Mutating a minibinder against a bacterial ABC transporter ATPase

The target is a bacterial protein annotated as an ABC transporter ATPase, and the sequence used here may be just one domain of it.

Target sequence: MIVDFKNIPLDSRIWVYQSCIDFNENQVNIINEKCTLFLKNWKAHGNDLESSFLVKNNRFIIIAVNESYNSIGGCSIDYSLQLIKEISDTINLDLLDRLKINYRLGEEIDSIKLSDLKNKIKSGSFSPETIIFNTTVKTKEELNDNFEISINSSWLSKFI

The site spans several structural elements of the target. It includes R13 and W15 on a strand, the helical residues I77, L81, K85, L114, S115, W155 and K158, and the loop residues L96, R98, L99, T135 to K138, and F159. The binder is a 64-residue miniprotein with three helices.

Starting design: RYLTKDEALEIYKKAMQMVKDGEVDNLDEGVKYLEENEAKKGGEPVSVSNQDAFTEFVEELAKQ

Folding the sequences together gives this model.
């Protein structure tokens, strides 16, 4: 059962997938269509799974599941990866690279490779206060509270 | 094929150790090298792309 993202509980489990460039309007339409179809048919243990998705900042796809009624298994996670891979191939953007860092540049979002982070700090282009997008948030509550955080408050502090 | 959570977590951990040991310059290179090795063993392309594995890997790093 798919619900509006604003209505899924705060303790819902989430997965964040990111792009290194913004989605255009056609790409967002494709994402909406494919996510809607997949989540309508997504079940755990033969029962409907309460789920939702969000396209955030024209840059992120967020999949959410309320596990209060039905727990998802490892097989359900595999199907979510199939969905994201299909979207990635259709819109011709890599949505599966975990080692890219999206960050705020004014009102815009840009990206770097994790391997470039130290040099960005050394050059003064980045500081420990630079705002990055934390793709490791695990619940809707964490997404609300800890999605845009400073480098120094994030796991990236271990790579500077 | 996509690696399981446990397989992907092991790849991230090994890649980080390779960085610490000076065998590769960065995590990206370590991951790429190990993906290629797994692909050779199984005879098919391999991807470490597993969100839960990555999240667990970074949580373990935060404890250090």
């Amino acid at each position: 059962m798919i619900v509006d993202f604003k209505n899924i509980p705060l303790d819902s489990r989430i997965w964040v997938y990111q792009s290194c460039i913004d989605f255009n309007e056609n790409q967002v339409n494709i994402i909406n269509e494919k996510c809607t179809l997949f989540l309508k048919n997504w079940k755990a243990h033969g029962n409907d799974l309460e789920s939702s998705f969000l396209v955030k900042n024209n840059r992120f796809i967020i999949i959410a599941v309320n596990e209060s009624y039905n727990s998802i298994g490892g097989c359900s996670i595999d199907y979510s990866l199939q969905l994201i891979k299909e979207i990635s191939d259709t819109i011709n953007l890599d949505l599966l690279d975990r080692l890219k860092i999206n960050y705020r540049l004014g009102e815009e979002i840009d990206s770097i490779k994790l391997s470039d982070l130290k040099n960005k700090i050394k050059s003064g282009s980045f500081s420990p206060e630079t705002i990055i997008f934390n793709t490791t948030v695990k619940t809707k509550e964490e997404l609300n509270d800890n999605f845009e955080i400073s480098i120094n408050s994030s796991w990236l502090s271990k790579f500077i | 094929r996509y690696l399981t959570k446990d397989e992907a977590l092991e790849i991230y951990k090994k890649a980080m150790q390779m960085v610490k040991d000076g065998e590769v310059d960065n995590l990206d290179e370590g991951v790429k090298y190990l993906e290629e090795n797994e692909a050779k063993k199984g005879g098919e392309p391999v991807s470490v792309s597993n969100q839960d594995a990555f999240t667990e890997f970074v949580e373990e790093l935060a404890k250090q």

The structures and binding effects described here all come from computation, and none has been measured. Each variant is made from the best design so far and compared with it.

1. The first mutation is M16F. In helix 1 of the binder, M16 rests against target F159. In the M16F variant, predicted recognition of the target is about equal to that of the starting design. The new ring meets the same F159, while binder L27 gains contact with target L114. Either large hydrophobic side chain seems able to cover F159, and methionine stays.

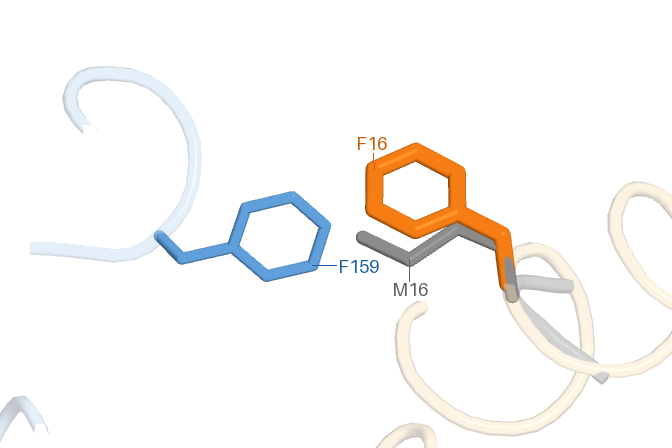
Close-up of M16F beside target F159, with the old side chain in gray, the new one in orange and the target in blue. The close-ups each come from a single predicted structure, whose polar contacts are dashed; a bond that most other predictions lack is treated as absent in the text.

2. E59Q removes a charge from helix 3, where binder E59 forms a salt bridge with target K138. The computed affinity of this variant, set against the best design so far, comes out about even. Glutamine only grazes K138, so the salt bridge appears to add little over a neutral polar side chain of similar size. E59 is retained.

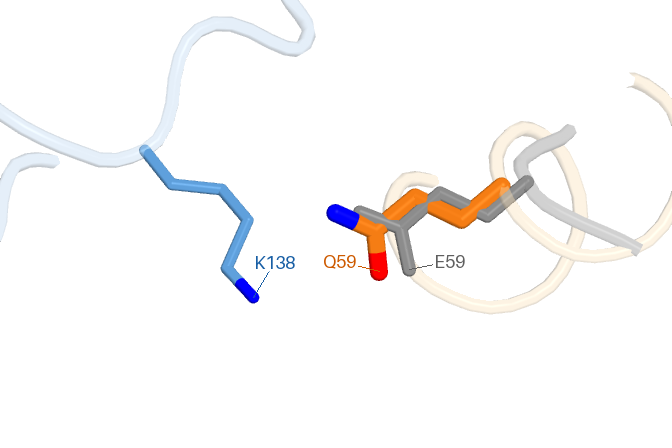
Close-up of E59Q with target K138.

3. Y2F removes the hydroxyl from a tyrosine in the binder's N-terminal loop, which lies against target K85 and L96. Once Y2F is in the sequence, affinity is predicted to be higher. Phenylalanine keeps those contacts and also touches target L81. Binder Q51 gains a hydrogen bond to the backbone of target V137, although binder L27, D28 and V58 give up some contacts. Leucines and the hydrocarbon stem of a lysine make a greasy surface, which plausibly suits a ring with no polar tip. Y2F is carried forward.

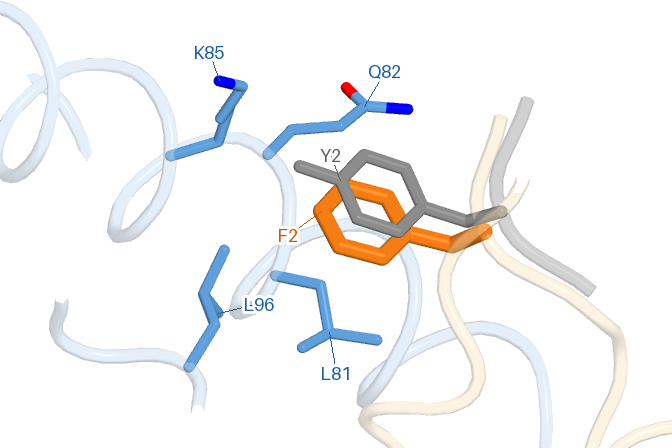
Close-up of Y2F with target L81, Q82, K85 and L96.

4. D28L places a hydrophobic residue near the start of helix 2, where binder D28 touches target L99. Next to the best design so far, this variant is predicted to bind worse. Leucine also touches L99, so the contacts do not explain the drop. Aspartate often stabilizes the first turn of a helix, which may be its advantage here. D28 stays.

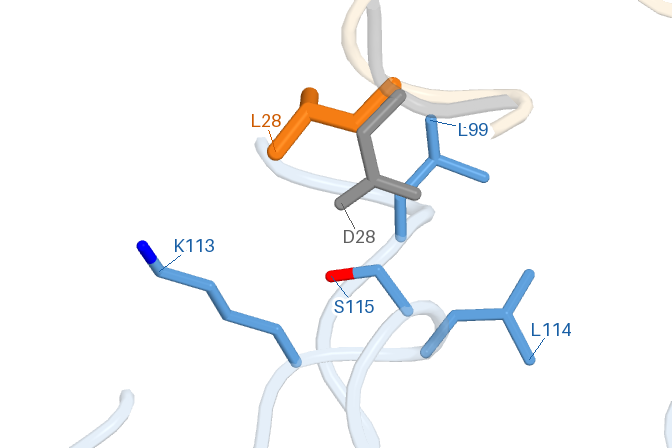
Close-up of D28L with target L99, K113, L114 and S115.

5. T55N changes a helix 3 residue that leans on target T136 and K138. This variant is expected to show stronger binding than the best design so far. Asparagine gives up K138 but stays against T136 and forms a hydrogen bond to its backbone, while binder L27 regains contact with target L99. Loops often leave backbone groups without a partner, and the asparagine amide seems well placed to supply one. T55N joins Y2F in the design.

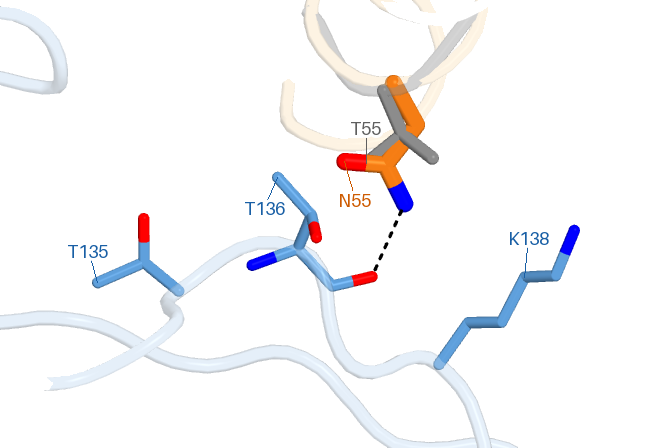
Close-up of T55N with target T135, T136 and K138.

6. V31P alters helix 2 at a valine that sits against target L99. In this variant, modelled recognition of the target is far poorer than in the best design so far. Proline still touches L99, and binder L27 and D28 even add contacts with target L114 and S115. The likely trouble lies within the binder, since proline lacks the backbone NH that a helix needs for its hydrogen bonds. Valine is kept.

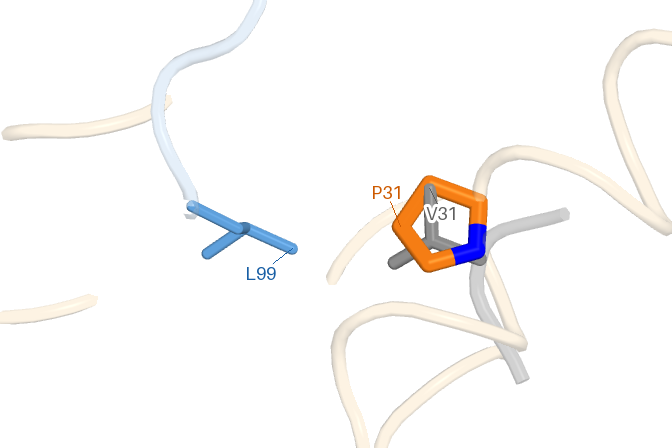
Close-up of V31P with target L99.

7. N55P replaces the helix 3 asparagine that is hydrogen-bonded to the backbone of target T136. The predicted affinity of this variant, set against the best design so far, comes out far behind. Proline remains next to T136 but makes no hydrogen bond. One turn away, binder Q51 shifts toward target Y17, losing its bond to the backbone of target V16 and its snug fit against R98. Proline probably both removes a useful bond and distorts the binder's main contact helix. N55 stays.

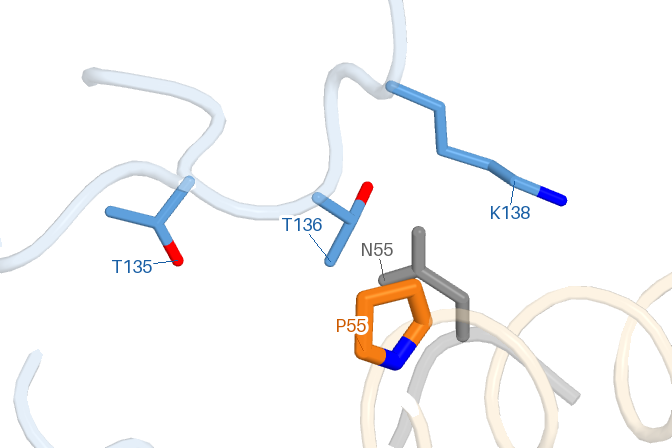
Close-up of N55P with target T135, T136 and K138.

8. M16V shortens the helix 1 side chain that reaches target F159. With M16V in the sequence, affinity is predicted to be much lower. Valine makes no lasting contact with the target. Binder L27 also loses target F159, binder F2 loses target L96, and the hydrogen bonds of binder Q51 rearrange. Since phenylalanine is tolerated here, the position seems to need a side chain large enough to span the gap. M16 is retained.

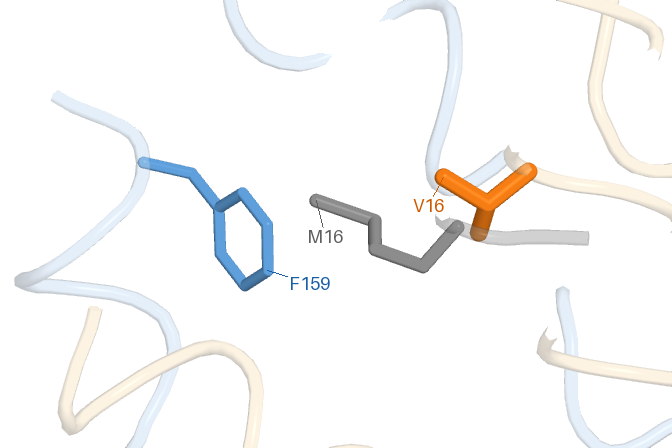
Close-up of M16V with target F159.

9. E59R reverses the charge of the binder glutamate paired with target K138. Compared with the best design so far, this variant binds worse in the prediction. Arginine puts a positive charge close to the lysine, so repulsion is the likely cost. Reversing a charge can matter even where neutralizing it, as in E59Q, makes little difference. The glutamate stays.

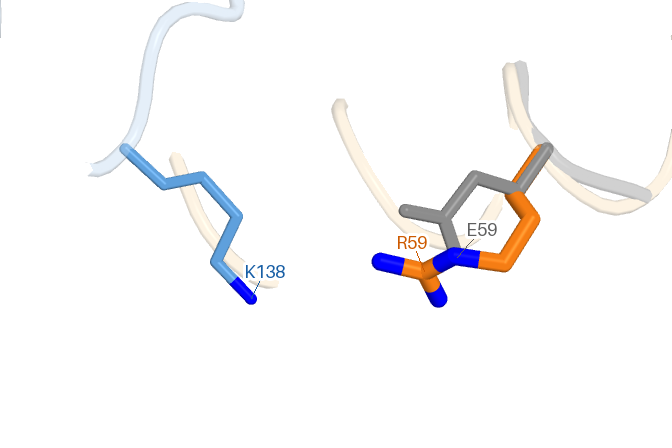
Close-up of E59R with target K138.

10. E59L exchanges the same salt-bridging glutamate, opposite target K138, for a hydrophobic residue. This variant is expected to bind more weakly than the best design so far. Leucine finds no stable partner on the target, and binder Q51 loses its hydrogen bond to the backbone of target T135. Taken together, the mutations at position 59 suggest a preference for a polar side chain without positive charge. E59 again remains.

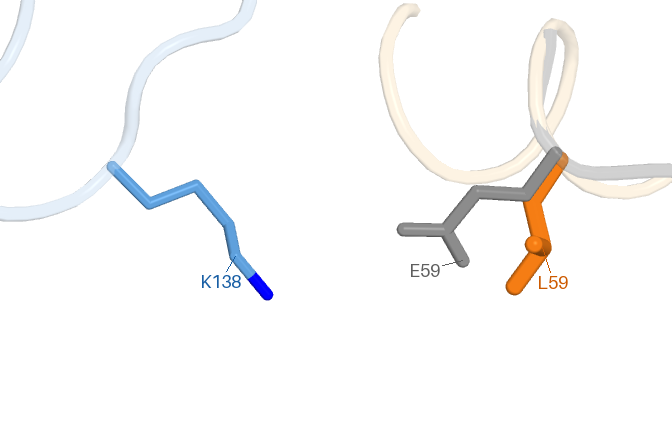
Close-up of E59L with target K138.

11. V31Y puts a large aromatic residue in helix 2, in place of the valine touching target L99. Predicted recognition of the target is roughly equal to that of the best design so far. Tyrosine keeps the L99 contact, and binder D28 moves near the like-charged target D97. There is apparently room for bulk here but no reward for it, which supports the idea that proline's problem is its backbone. V31 stays.

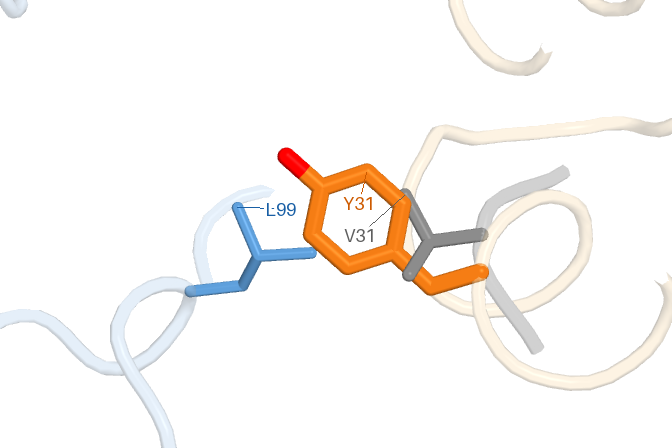
Close-up of V31Y with target L99.

12. L61Q introduces a polar residue late in helix 3, where binder L61 lies against target F159. The modelled affinity of this variant comes out behind that of the best design so far. Glutamine still reaches F159, but binder L27 no longer does, and a new backbone hydrogen bond between binder K5 and target S76 does not make up the difference. Binder M16, L27 and L61 seem to form a hydrophobic cradle for the F159 ring, which an amide would disturb. Leucine is kept.

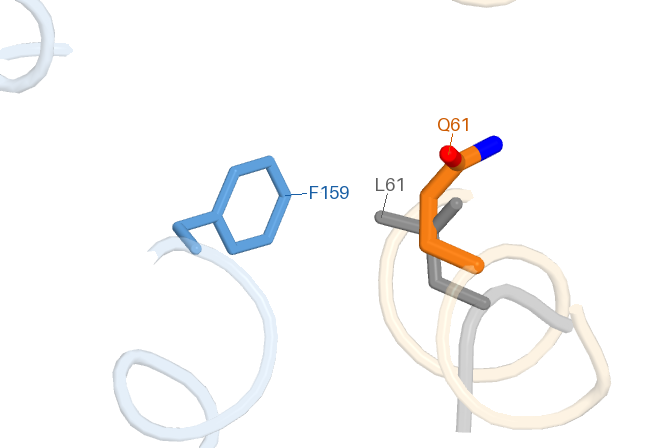
Close-up of L61Q with target F159.

13. F2Y restores the hydroxyl to the binder ring lying against target L81, K85 and L96. Once F2Y is in the sequence, computed affinity is lower, in agreement with variant 3. Tyrosine now touches the same residues as phenylalanine, so reaching L81 is unlikely to be the whole reason for the earlier gain. A better guess is that the hydroxyl sheds water near this surface without gaining a hydrogen bond in return. F2 stays.

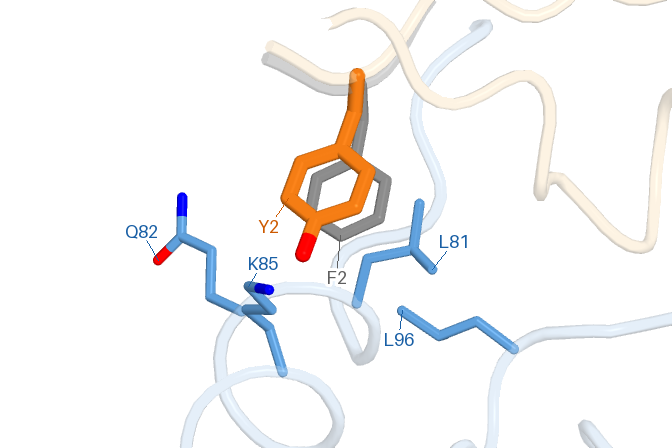
Close-up of F2Y with target L81, Q82, K85 and L96.

14. This variant combines F2W and D28A. Binder F2 contacts target L81, K85 and L96, while binder D28 contacts target L99. Next to the best design so far, the double mutant is predicted to bind worse. Tryptophan covers the same residues as phenylalanine, but alanine hardly reaches L99, and binder V31 loses L99 too. Thinner coverage of that leucine could be responsible, as could a poor fit of the larger ring. The two effects cannot be separated, and neither mutation is kept.

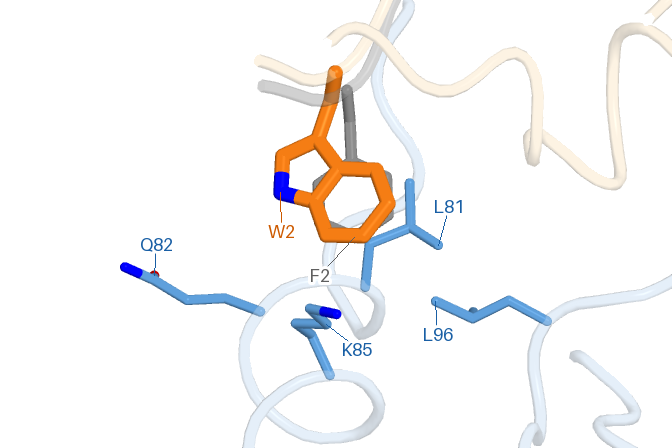
Close-up of F2W with target L81, Q82, K85 and L96.

15. S49Q lengthens a residue in the binder loop before helix 3. Serine touches target L96 and forms a hydrogen bond to its backbone. The variant is expected to show weaker binding than the best design so far. Glutamine preserves both interactions, so the contacts offer no explanation. A long, flexible side chain may simply be more costly to hold in this spot. The mutation is dropped.

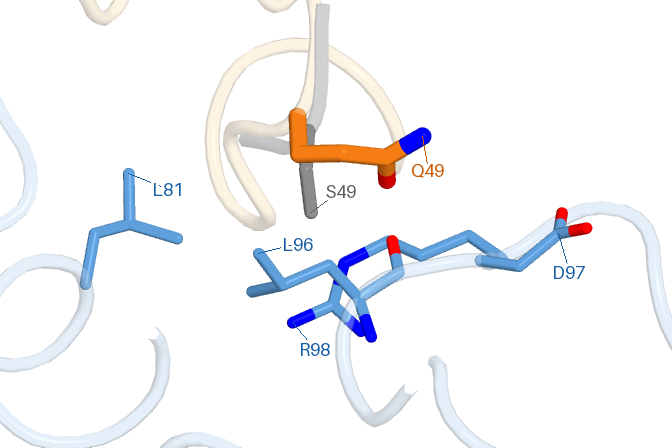
Close-up of S49Q with target L81, L96, D97 and R98.

16. N26Q and S49A change two binder loops together. N26, just before helix 2, touches target S115, and S49 makes its hydrogen bond to the backbone of target L96. In this variant, predicted recognition of the target is improved over the best design so far. Q26 reaches target L114, S115 and F159 and forms a hydrogen bond to the F159 backbone. Binder L27 and D28 also settle against target L114, with D28 bonding to its backbone. A49 still touches L96 but loses the hydrogen bond, which is evidently dispensable in this combination. The longer reach of glutamine is an appealing explanation, but neither mutation is tested alone, so the credit belongs to the pair. Both are carried forward.

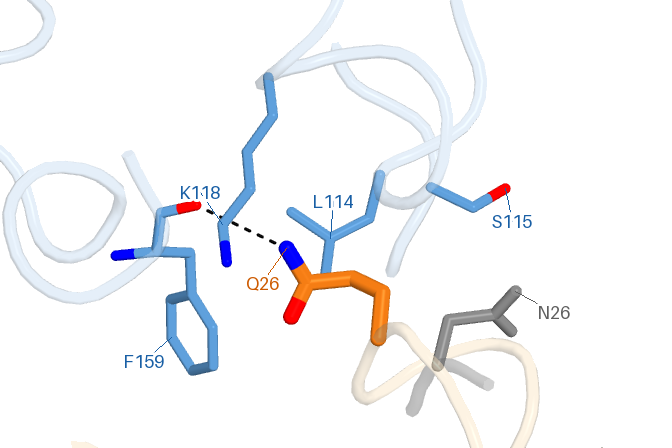
Close-up of N26Q with target L114, S115, K118 and F159.

17. Q26M swaps an amide for a hydrophobic side chain of similar length. Binder Q26 lies against target L114, S115 and F159 and bonds to the F159 backbone. The computed affinity of this variant, set against the best design so far, comes out far behind. Methionine has no persistent target contact, and the pose shifts: binder M16 loses target F159, while binder L27 and D28 lose target L99. New contacts from binder F2, V31 and L34 do not compensate. A polar group at position 26 may help seat this side of the binder, so Q26 stays.

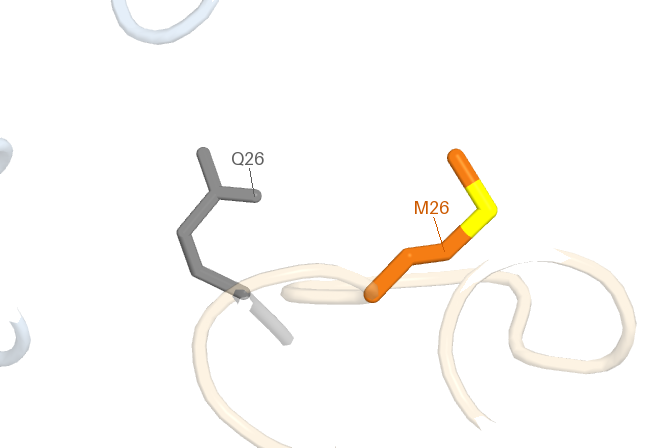
Close-up of Q26M, with the previous binder superimposed on the new pose and no target residue near enough to be drawn.

18. N50F places an aromatic ring in the loop just before helix 3, where binder N50 touches target I77. With N50F in the sequence, affinity is predicted to be lower. The ring spreads across target S76, I77 and D78, but binder D52 loses both its contact with I77 and its hydrogen bond to target W15. The extra bulk probably displaces a useful neighbor in exchange for a partly polar surface that suits phenylalanine poorly. N50 is retained.

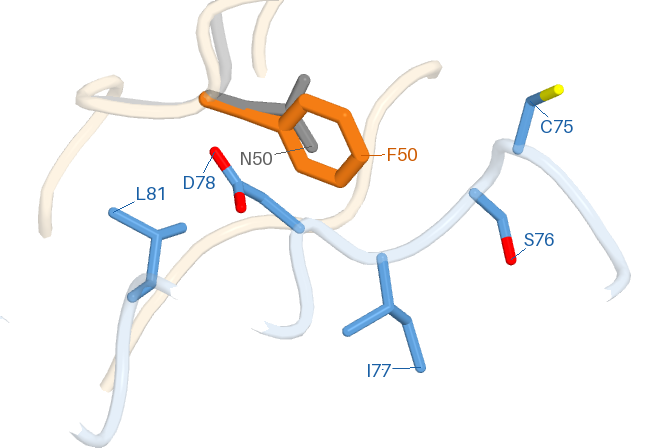
Close-up of N50F with target C75, S76, I77, D78 and L81.

19. F2M and Q26S are made together. Binder F2 rests on target L81, K85 and L96, and binder Q26 engages target L114, S115 and F159. Next to the best design so far, this variant is predicted to bind about equally well. Methionine keeps the contacts of phenylalanine, whereas serine touches only S115. Binder N50 gains target L81, and binder Q51 loses its hydrogen bond to target R98. One mutation could be masking the other, but the result suggests that neither an aromatic ring at position 2 nor the reach of Q26 is indispensable. The pair is not adopted.

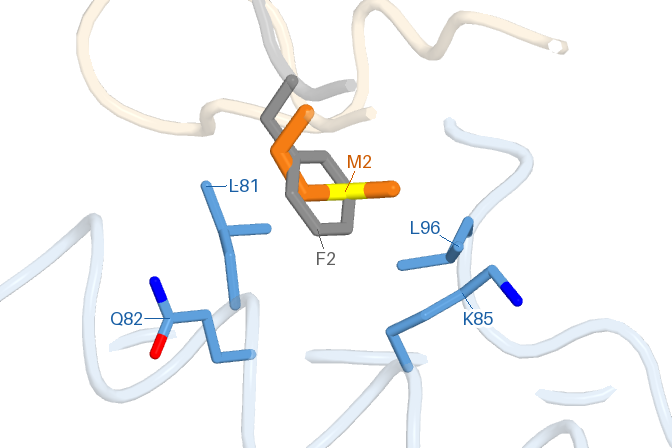
Close-up of F2M with target L81, Q82, K85 and L96.

The best design overall is variant 16, which carries Y2F, N26Q, S49A and T55N. It is predicted to bind far better than the starting design, and its interface is modelled with confidence.

Final design: RFLTKDEALEIYKKAMQMVKDGEVDQLDEGVKYLEENEAKKGGEPVSVANQDAFNEFVEELAKQ

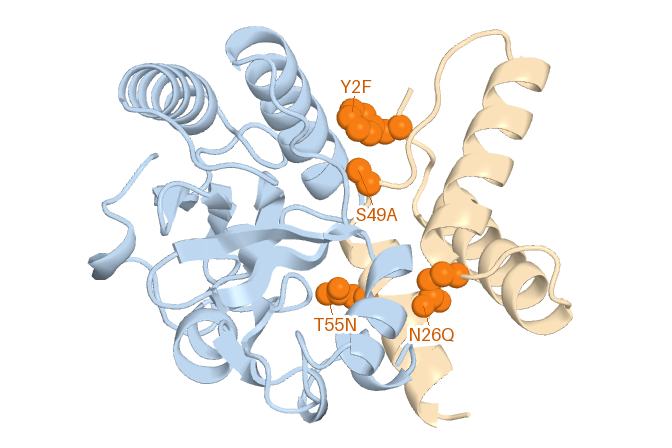
The whole final complex, with the target in pale blue, the binder in pale orange and the side chains that differ from the start as orange spheres.

For this target, the predictions favor a binder whose helix 3 lies along the center of the site. There, binder Q51 bonds to target R98 and the backbone of V16, T135 and V137, and binder D52 pairs with target R13 and W15. Binder F54 covers target R98, L99, T136 and W155, with binder V58 also on W155. These four binder residues are never mutated, so their importance is inferred from the structure alone. On the same helix, the predictions favor asparagine at position 55, bonded to the backbone of target T136, and glutamate or glutamine at 59, facing target K138.

Around that center, hydrophobic side chains are favored at two patches. Target F159 suits a large residue at binder position 16, methionine or phenylalanine, together with the leucines at 27 and 61. Target L81, K85 and L96 suit phenylalanine at binder position 2, and possibly methionine. Binder position 31 accepts valine or tyrosine against target L99. Near target L114 and S115, the predictions favor aspartate at binder position 28 and a polar residue at 26, with Q26 and a small A49 working as a pair.

The predictions argue against proline at the binder's helical positions 31 and 55, a short side chain at 16, tyrosine at 2, glutamine at 49 or 61, and a positive charge at 59. They also disfavor the hydrophobic replacements tried at the polar positions 26, 28, 50 and 59, even when the new side chain touches more of the target.